# Editing a minibinder against a Haloferax cupin

The target was a cupin type-2 domain-containing protein from Haloferax.

Target sequence: MSDSRPEPVVKRSADIEYEAVGAADGMSKGVLVSEADGAPNFAIRRFVLDSGASVPKHTNEVEHEQYVLSGRYVVGIGDEEYEVEAGDSLLIPAGVVHWYRNESDEEGSFLCAVPNGDDAIELAGDADA

Starting binder sequence: SLFKRRILREFQEFIEGAAKIPDPKLAEELALQKWLALNKEVEQNEDLSKKEKREIRRELHDMMNKFKDMLEERKRQQ

Structure prediction before any mutation:
Amino acid sequence: MSDSRPEPVVKRSADIEYEAVGAADGMSKGVLVSEADGAPNFAIRRFVLDSGASVPKHTNEVEHEQYVLSGRYVVGIGDEEYEVEAGDSLLIPAGVVHWYRNESDEEGSFLCAVPNGDDAIELAGDADA
Amino acid sequence: SLFKRRILREFQEFIEGAAKIPDPKLAEELALQKWLALNKEVEQNEDLSKKEKREIRRELHDMMNKFKDMLEERKRQQ
């Protein structure tokens, strides 16, 4: 009987493939560890916001937990705007409208944890962040 | 500038037309595709400074968000 438990995984940062987010201007996404690697409960993704990047209002069916890795940019959540910077943590609840704008000259980036769920959201061209 | 005014007028006219589409998901998708194309045109304009590009992209962002607000309001009224 083959072992059905997931194997340990270490993925090297240089091996992560980044793809442009289709519903955004200047945002790219790298899937770090996810269900595809055998992670049973949630995925960790890294998003990059180029200088001048813009992501219009959208919602997601699941909540997103975020940690800002670099840069300084603006996040709209519901009716409020927040300027965030490296070291900040965010919760974007499921169904809450949000958007991003990087008006600085520097790249921004954040980690995003999301519960496992319907992968079709990523294929429908939603911002996924 | 003449370029900035053309870009913003072009998007404004597009979303005014898209607002007439009964299916809000289709209206949003078409507006998003136009929005992306215009942002790419701004990015590729080598005669613009970084500051000018950011200004135009910010205005396009605000217009798109306002359009999405309008579509969401319409959905609530149906």
């Amino acid at each position: 009987m083959s072992d059905s438990r997931p194997e340990p995984v270490v993925k090297r940062s240089a091996d992560i493939e980044y793809e442009a987010v289709g519903a955004a201007d200047g945002m790219s996404k790298g899937v770090l560890v996810s269900e595809a690697d055998g992670a049973p409960n949630f995925a960790i993704r890294r998003f990059v916001l180029d200088s001048g990047a813009s992501v219009p209002k959208h919602t997601n069916e699941v909540e997103h937990e975020q940690y800002v890795l670099s840069g300084r940019y603006v996040v709209g959540i519901g009716d409020e705007e927040y300027e965030v910077e490296a070291g900040d943590s965010l919760l974007i609840p499921a169904g809450v409208v949000h958007w991003y704008r990087n008006e600085s000259d520097e790249e921004g980036s954040f980690l995003c944890a999301v519960p496992n769920g319907d992968d079709a959201i990523e294929l429908a061209g939603d911002a996924d962040a | 500038s003449l370029f900035k005014r053309r870009i913003l007028r072009e998007f404004q006219e597009f979303i005014e037309g898209a607002a007439k589409i009964p299916d809000p998901k289709l209206a949003e998708e078409l507006a998003l595709q136009k929005w992306l194309a215009l942002n790419k045109e701004v990015e590729q304009n080598e005669d613009l400074s970084k500051k000018e590009k950011r200004e135009i992209r910010r205005e396009l962002h605000d217009m798109m968000n306002k359009f999405k607000d309008m579509l969401e309001e319409r959905k609530r009224q149906q």

All structures and binding effects described here were predicted by computation, and none was measured.

## 1. p.His61Ile

Binder His61, in helix 3, hydrogen-bonded to target Ser54 and Arg101 and rested against Trp99 and Arg101. With isoleucine there, the candidate ranked far worse than the starting design, which remained the baseline. It could not be placed reliably on the target, probably because isoleucine offers neither a flat ring nor side-chain hydrogen bonds.

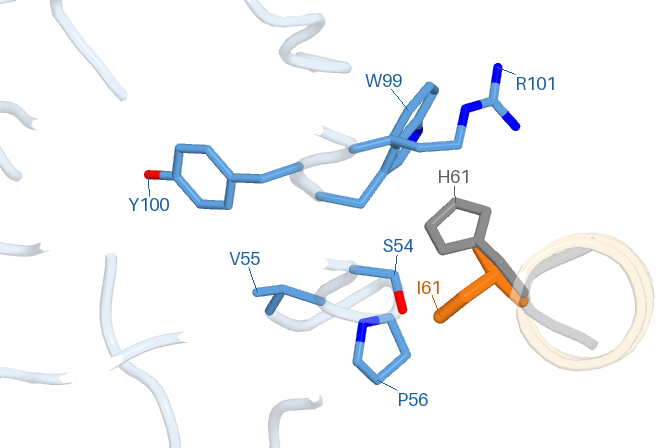
The p.His61Ile edit, with the old side chain gray, the new one orange, and target residues including Ser54, Trp99 and Arg101 blue. Throughout, dashed lines are the polar contacts of just the one model drawn; some don't hold up in repeat predictions, and the text doesn't count them.

## 2. p.Asn39Ile

In helix 2, binder Asn39 lay against target Asp25. The predicted effect of isoleucine was negative. The contact persisted, suggesting that a polar amide suited the charged aspartate better than a hydrocarbon did.

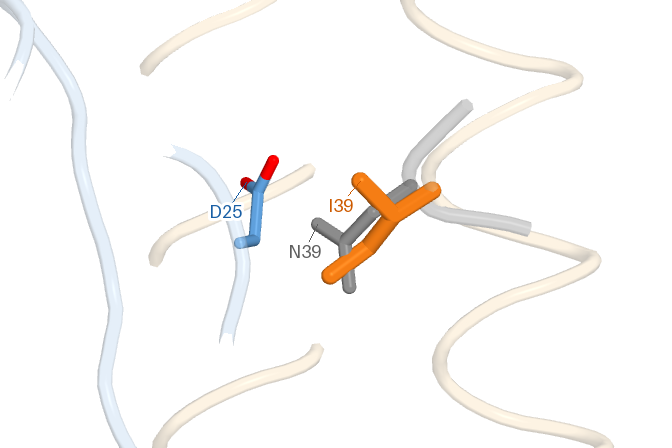
The p.Asn39Ile edit beside target Asp25.

## 3. p.Pro24Leu

Binder Pro24, in helix 2, had no lasting contact with the target. The leucine candidate ranked better and became the baseline. Leucine made no regular contact either, so the interface did not explain the gain.

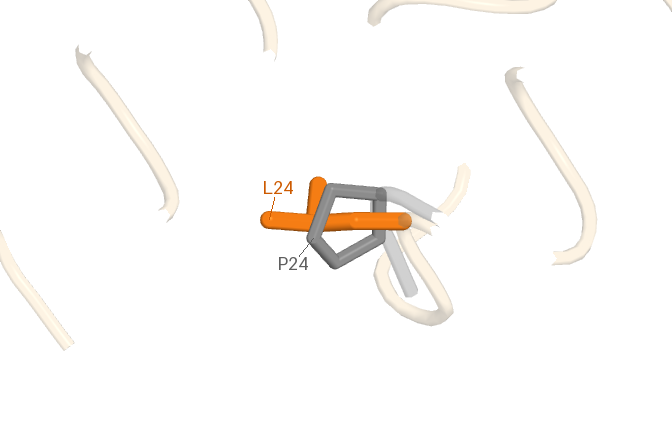
The p.Pro24Leu edit, with no target residue near enough to draw.

## 4. p.Met64Phe

Binder Met64, in helix 3, sat against target Pro56. With phenylalanine, the modelled interaction got weaker. The ring still met Pro56, and binder His61 gained a hydrogen bond to target Arg101, but flexible methionine may have fitted the proline better.

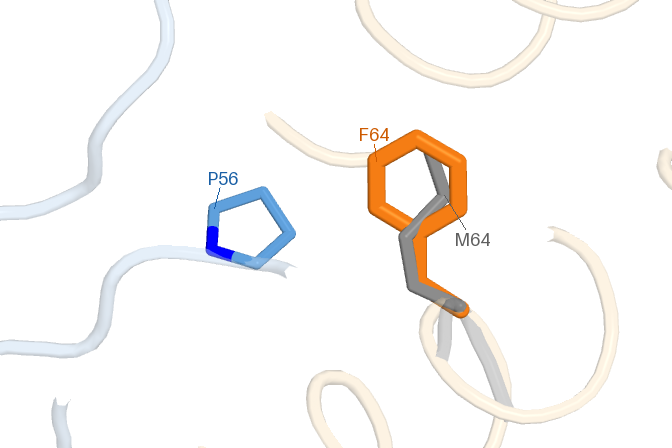
The p.Met64Phe edit beside target Pro56.

## 5. p.Gln33Glu

Gln33, in the binder's helix 2, did not consistently touch the target. Glutamate was predicted to be tolerated, ranking about the same, and was not kept. It also found no partner, which probably left its charge with little influence.

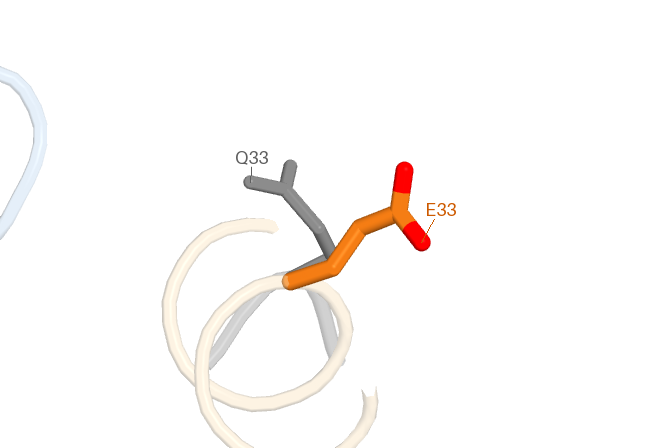
The p.Gln33Glu edit, with no target residue within drawing range.

## 6. p.Arg54Glu

From helix 3, binder Arg54 leaned on target Glu103, hydrogen-bonded to its backbone and formed a salt bridge with Asp105. Glutamate was predicted to be severely damaging. No dependable binding arrangement emerged, plausibly because the edit replaced attraction to two acidic residues with repulsion.

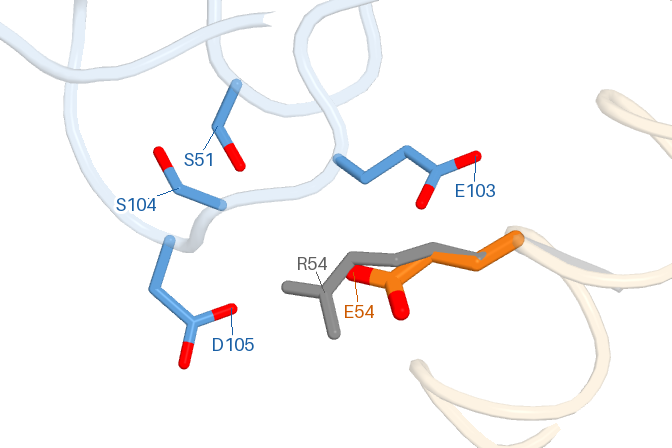
The p.Arg54Glu variant laid onto the baseline's pose, near target Glu103 and Asp105.

## 7. p.Arg57Glu

Binder Arg57, one turn further along, formed a salt bridge with target Asp25, touched Gly52 and hydrogen-bonded to that glycine's backbone. The glutamate candidate ranked far worse. Its position on the target was uncertain, but a carboxylate would likely repel Asp25 and could not donate the hydrogen bond.

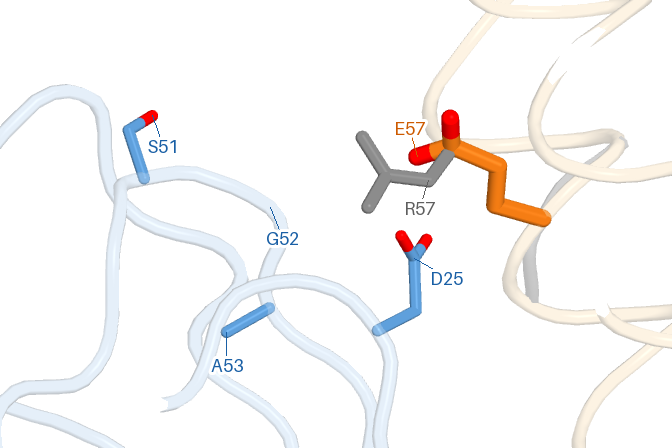
The p.Arg57Glu variant laid onto the baseline's pose, near target Asp25 and Gly52.

## 8. p.Lys68Ala

Binder Lys68, in helix 3, hydrogen-bonded to the backbone of target Lys57. The alanine candidate was predicted to bind more tightly and became the baseline.

Alanine only grazed Lys57. Binder His61 traded its hydrogen bond to target Ser54 for one to the Val55 backbone and settled against both residues, while binder Trp35 lost contact with Ser54. This rearrangement, or the removal of a positive charge near Lys57, may have supplied the benefit.

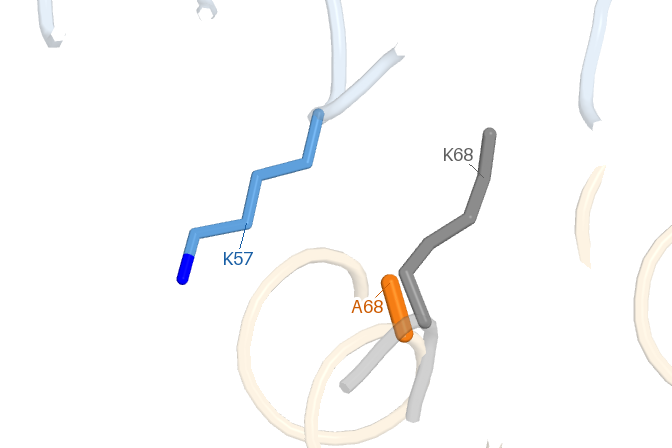
The p.Lys68Ala edit beside target Lys57.

## 9. p.Trp35Phe

Binder Trp35, in helix 2, covered target Ala24, Asp25 and Pro56. Phenylalanine weakened the modelled interaction. The smaller ring lost Ala24, and new contacts from binder Glu28 and Leu36 apparently could not replace the broad surface of tryptophan.

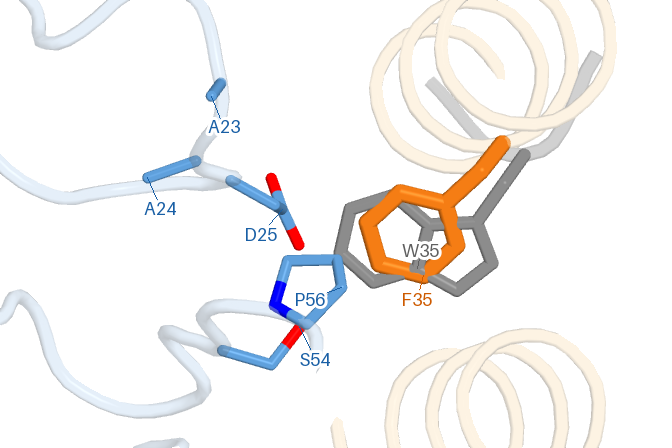
The p.Trp35Phe edit near target Ala24, Asp25 and Pro56.

## 10. p.Lys25Ile

Binder Lys25, in helix 2, only brushed target Leu123. The edit to isoleucine had a negative predicted effect. Isoleucine held no persistent contact, while binder His61 gained one with target Pro56; these small shifts left the result unexplained.

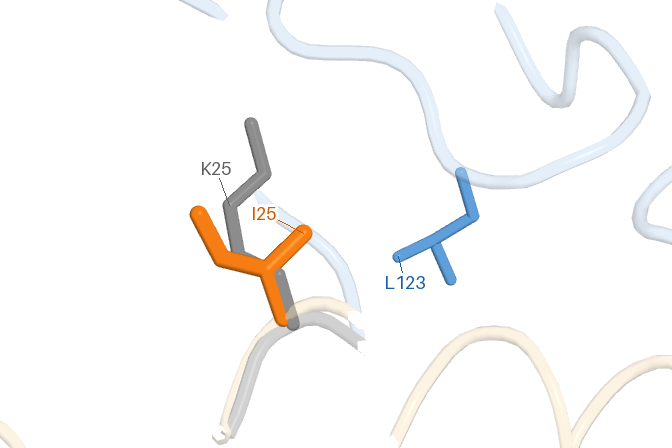
The p.Lys25Ile edit near target Leu123.

## 11. p.Glu28Tyr

Binder Glu28, in helix 2, lacked a regular partner on the target. Tyrosine left the ranking essentially unchanged and was not carried forward. Yet it hydrogen-bonded to the backbone of target Lys57 and lay against Leu123, and further contacts appeared elsewhere. A more extensive interface was thus not necessarily a better one.

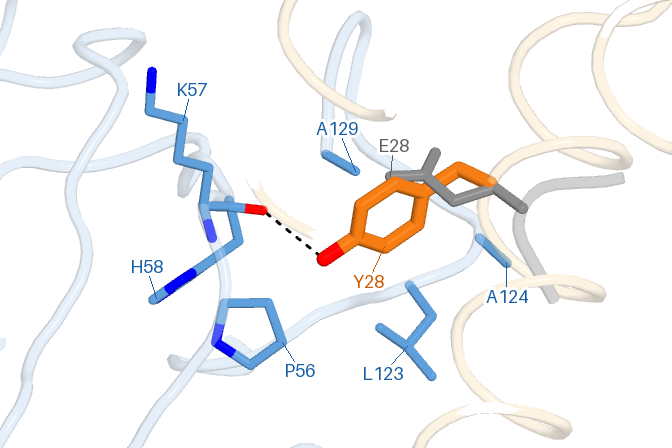
The p.Glu28Tyr edit near target Lys57, Leu123 and Ala124.

## 12. p.His61Tyr

Binder His61 now touched target Ser54, Val55, Trp99 and Arg101, hydrogen-bonding to Arg101 and the Val55 backbone. The tyrosine candidate was predicted to bind more weakly.

Tyrosine bonded to the backbones of target Val55 and Tyr100 but lost the Trp99 contact and the Arg101 hydrogen bond. Binder Arg54 also lost its salt bridge to target Asp105, suggesting that the longer side chain disturbed the seating of helix 3.

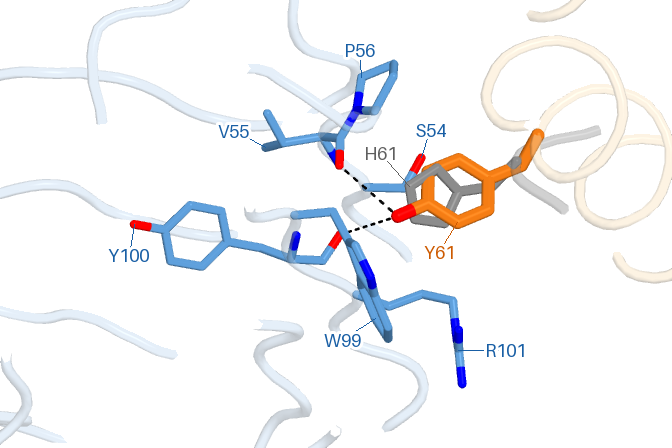
The p.His61Tyr edit near target Val55, Trp99, Tyr100 and Arg101.

## 13. p.Leu32Phe

Binder Leu32, in helix 2, rested on target Ala23. The predicted effect of phenylalanine was strongly negative. The ring additionally reached target Pro56 and Leu123, but binder His61 lost its packing and hydrogen bond with target Val55. The added bulk may have pried that part of the interface loose.

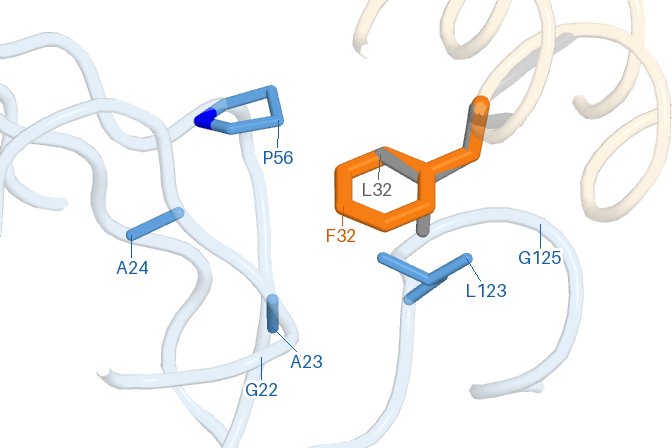
The p.Leu32Phe edit near target Ala23, Pro56 and Leu123.

## 14. p.His61Trp

Binder His61, still hydrogen-bonded to target Val55 and Arg101, was changed to tryptophan. This candidate ranked far worse. The Val55 backbone bond survived, but target Arg101 lost both the hydrogen bond and its salt bridge with binder Asp62. Binder Arg54 and Arg57 also stopped packing against target Gly52. As with isoleucine and tyrosine, histidine's combination of compactness and polarity seemed hard to replace.

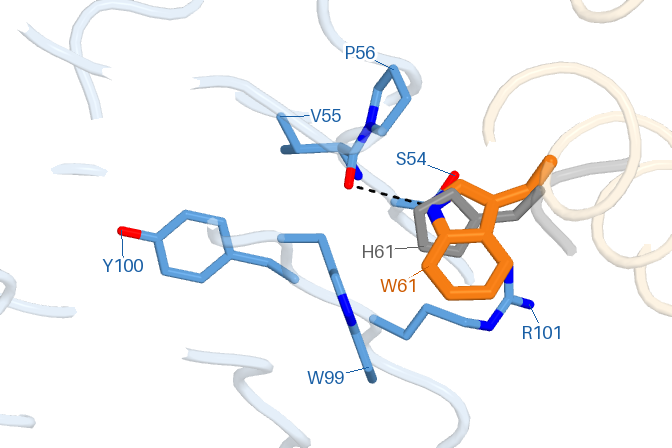
The p.His61Trp edit near target Val55, Trp99 and Arg101.

## 15. p.Arg58His

Binder Arg58, in helix 3, lay along target Arg101 and formed a salt bridge with Glu103. The predicted effect of histidine was neutral, so the baseline stood. Histidine touched both residues without the salt bridge, a loss perhaps offset by less repulsion from Arg101.

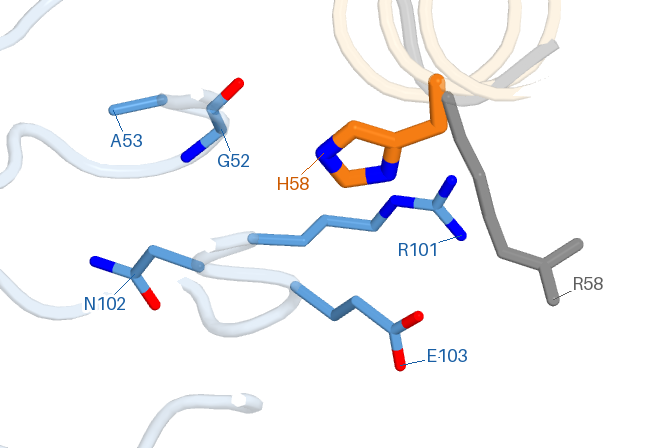
The p.Arg58His edit near target Arg101 and Glu103.

## 16. p.Glu43Lys

Binder Glu43, in helix 2, made no sustained target contact in the baseline. With lysine, the modelled interaction got stronger, and the edit was kept. Lys43 formed a salt bridge with target Asp25. Glu43 had lain near that aspartate in the starting design, so the edit probably turned repulsion into attraction.

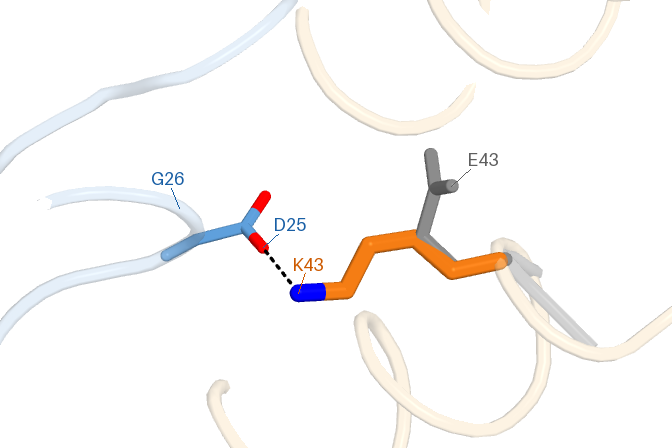
The p.Glu43Lys edit near target Asp25 and Gly26.

## The final design

The best design carried p.Pro24Leu, p.Glu43Lys and p.Lys68Ala. It ranked far better than the start, and its interface was predicted with confidence.

Final binder sequence: SLFKRRILREFQEFIEGAAKIPDLKLAEELALQKWLALNKEVKQNEDLSKKEKREIRRELHDMMNKFADMLEERKRQQ

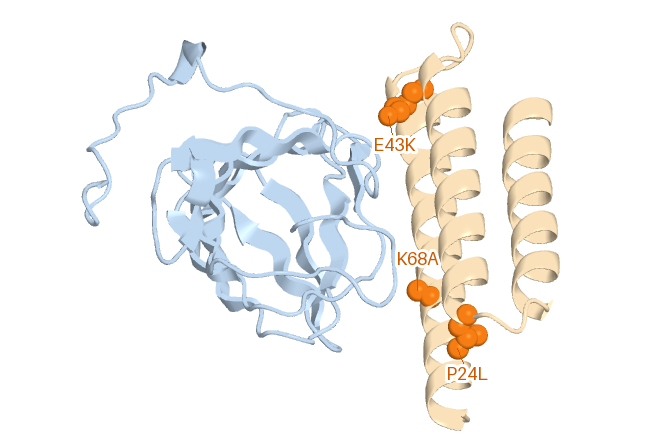
The whole final complex, with the target pale blue, the binder pale orange and the side chains that differ from the start as orange spheres.

## What the target wanted from a binder

The predictions favored positive charges facing the target's acidic loops: binder Lys43 and Arg57 at target Asp25, and binder Arg54 at target Asp105. They also favored compact, polar histidine at binder position 61, against target Val55, Trp99 and Arg101, over every replacement tried.

For packing, they preferred the binder's moderately sized Leu32, broad Trp35 and flexible Met64 to phenylalanine, and polar Asn39 to isoleucine. Small, uncharged alanine suited position 68 better than lysine, while positions 28, 33 and 58 tolerated the edits tried. Binder Asp62 paired with target Arg101, and binder Asn65 and Asp69 engaged target Lys57, although no edit tested these positions.

The predictions argued most strongly against acidic side chains at binder positions 54 and 57, a bulky ring at 32, and isoleucine or tryptophan at 61.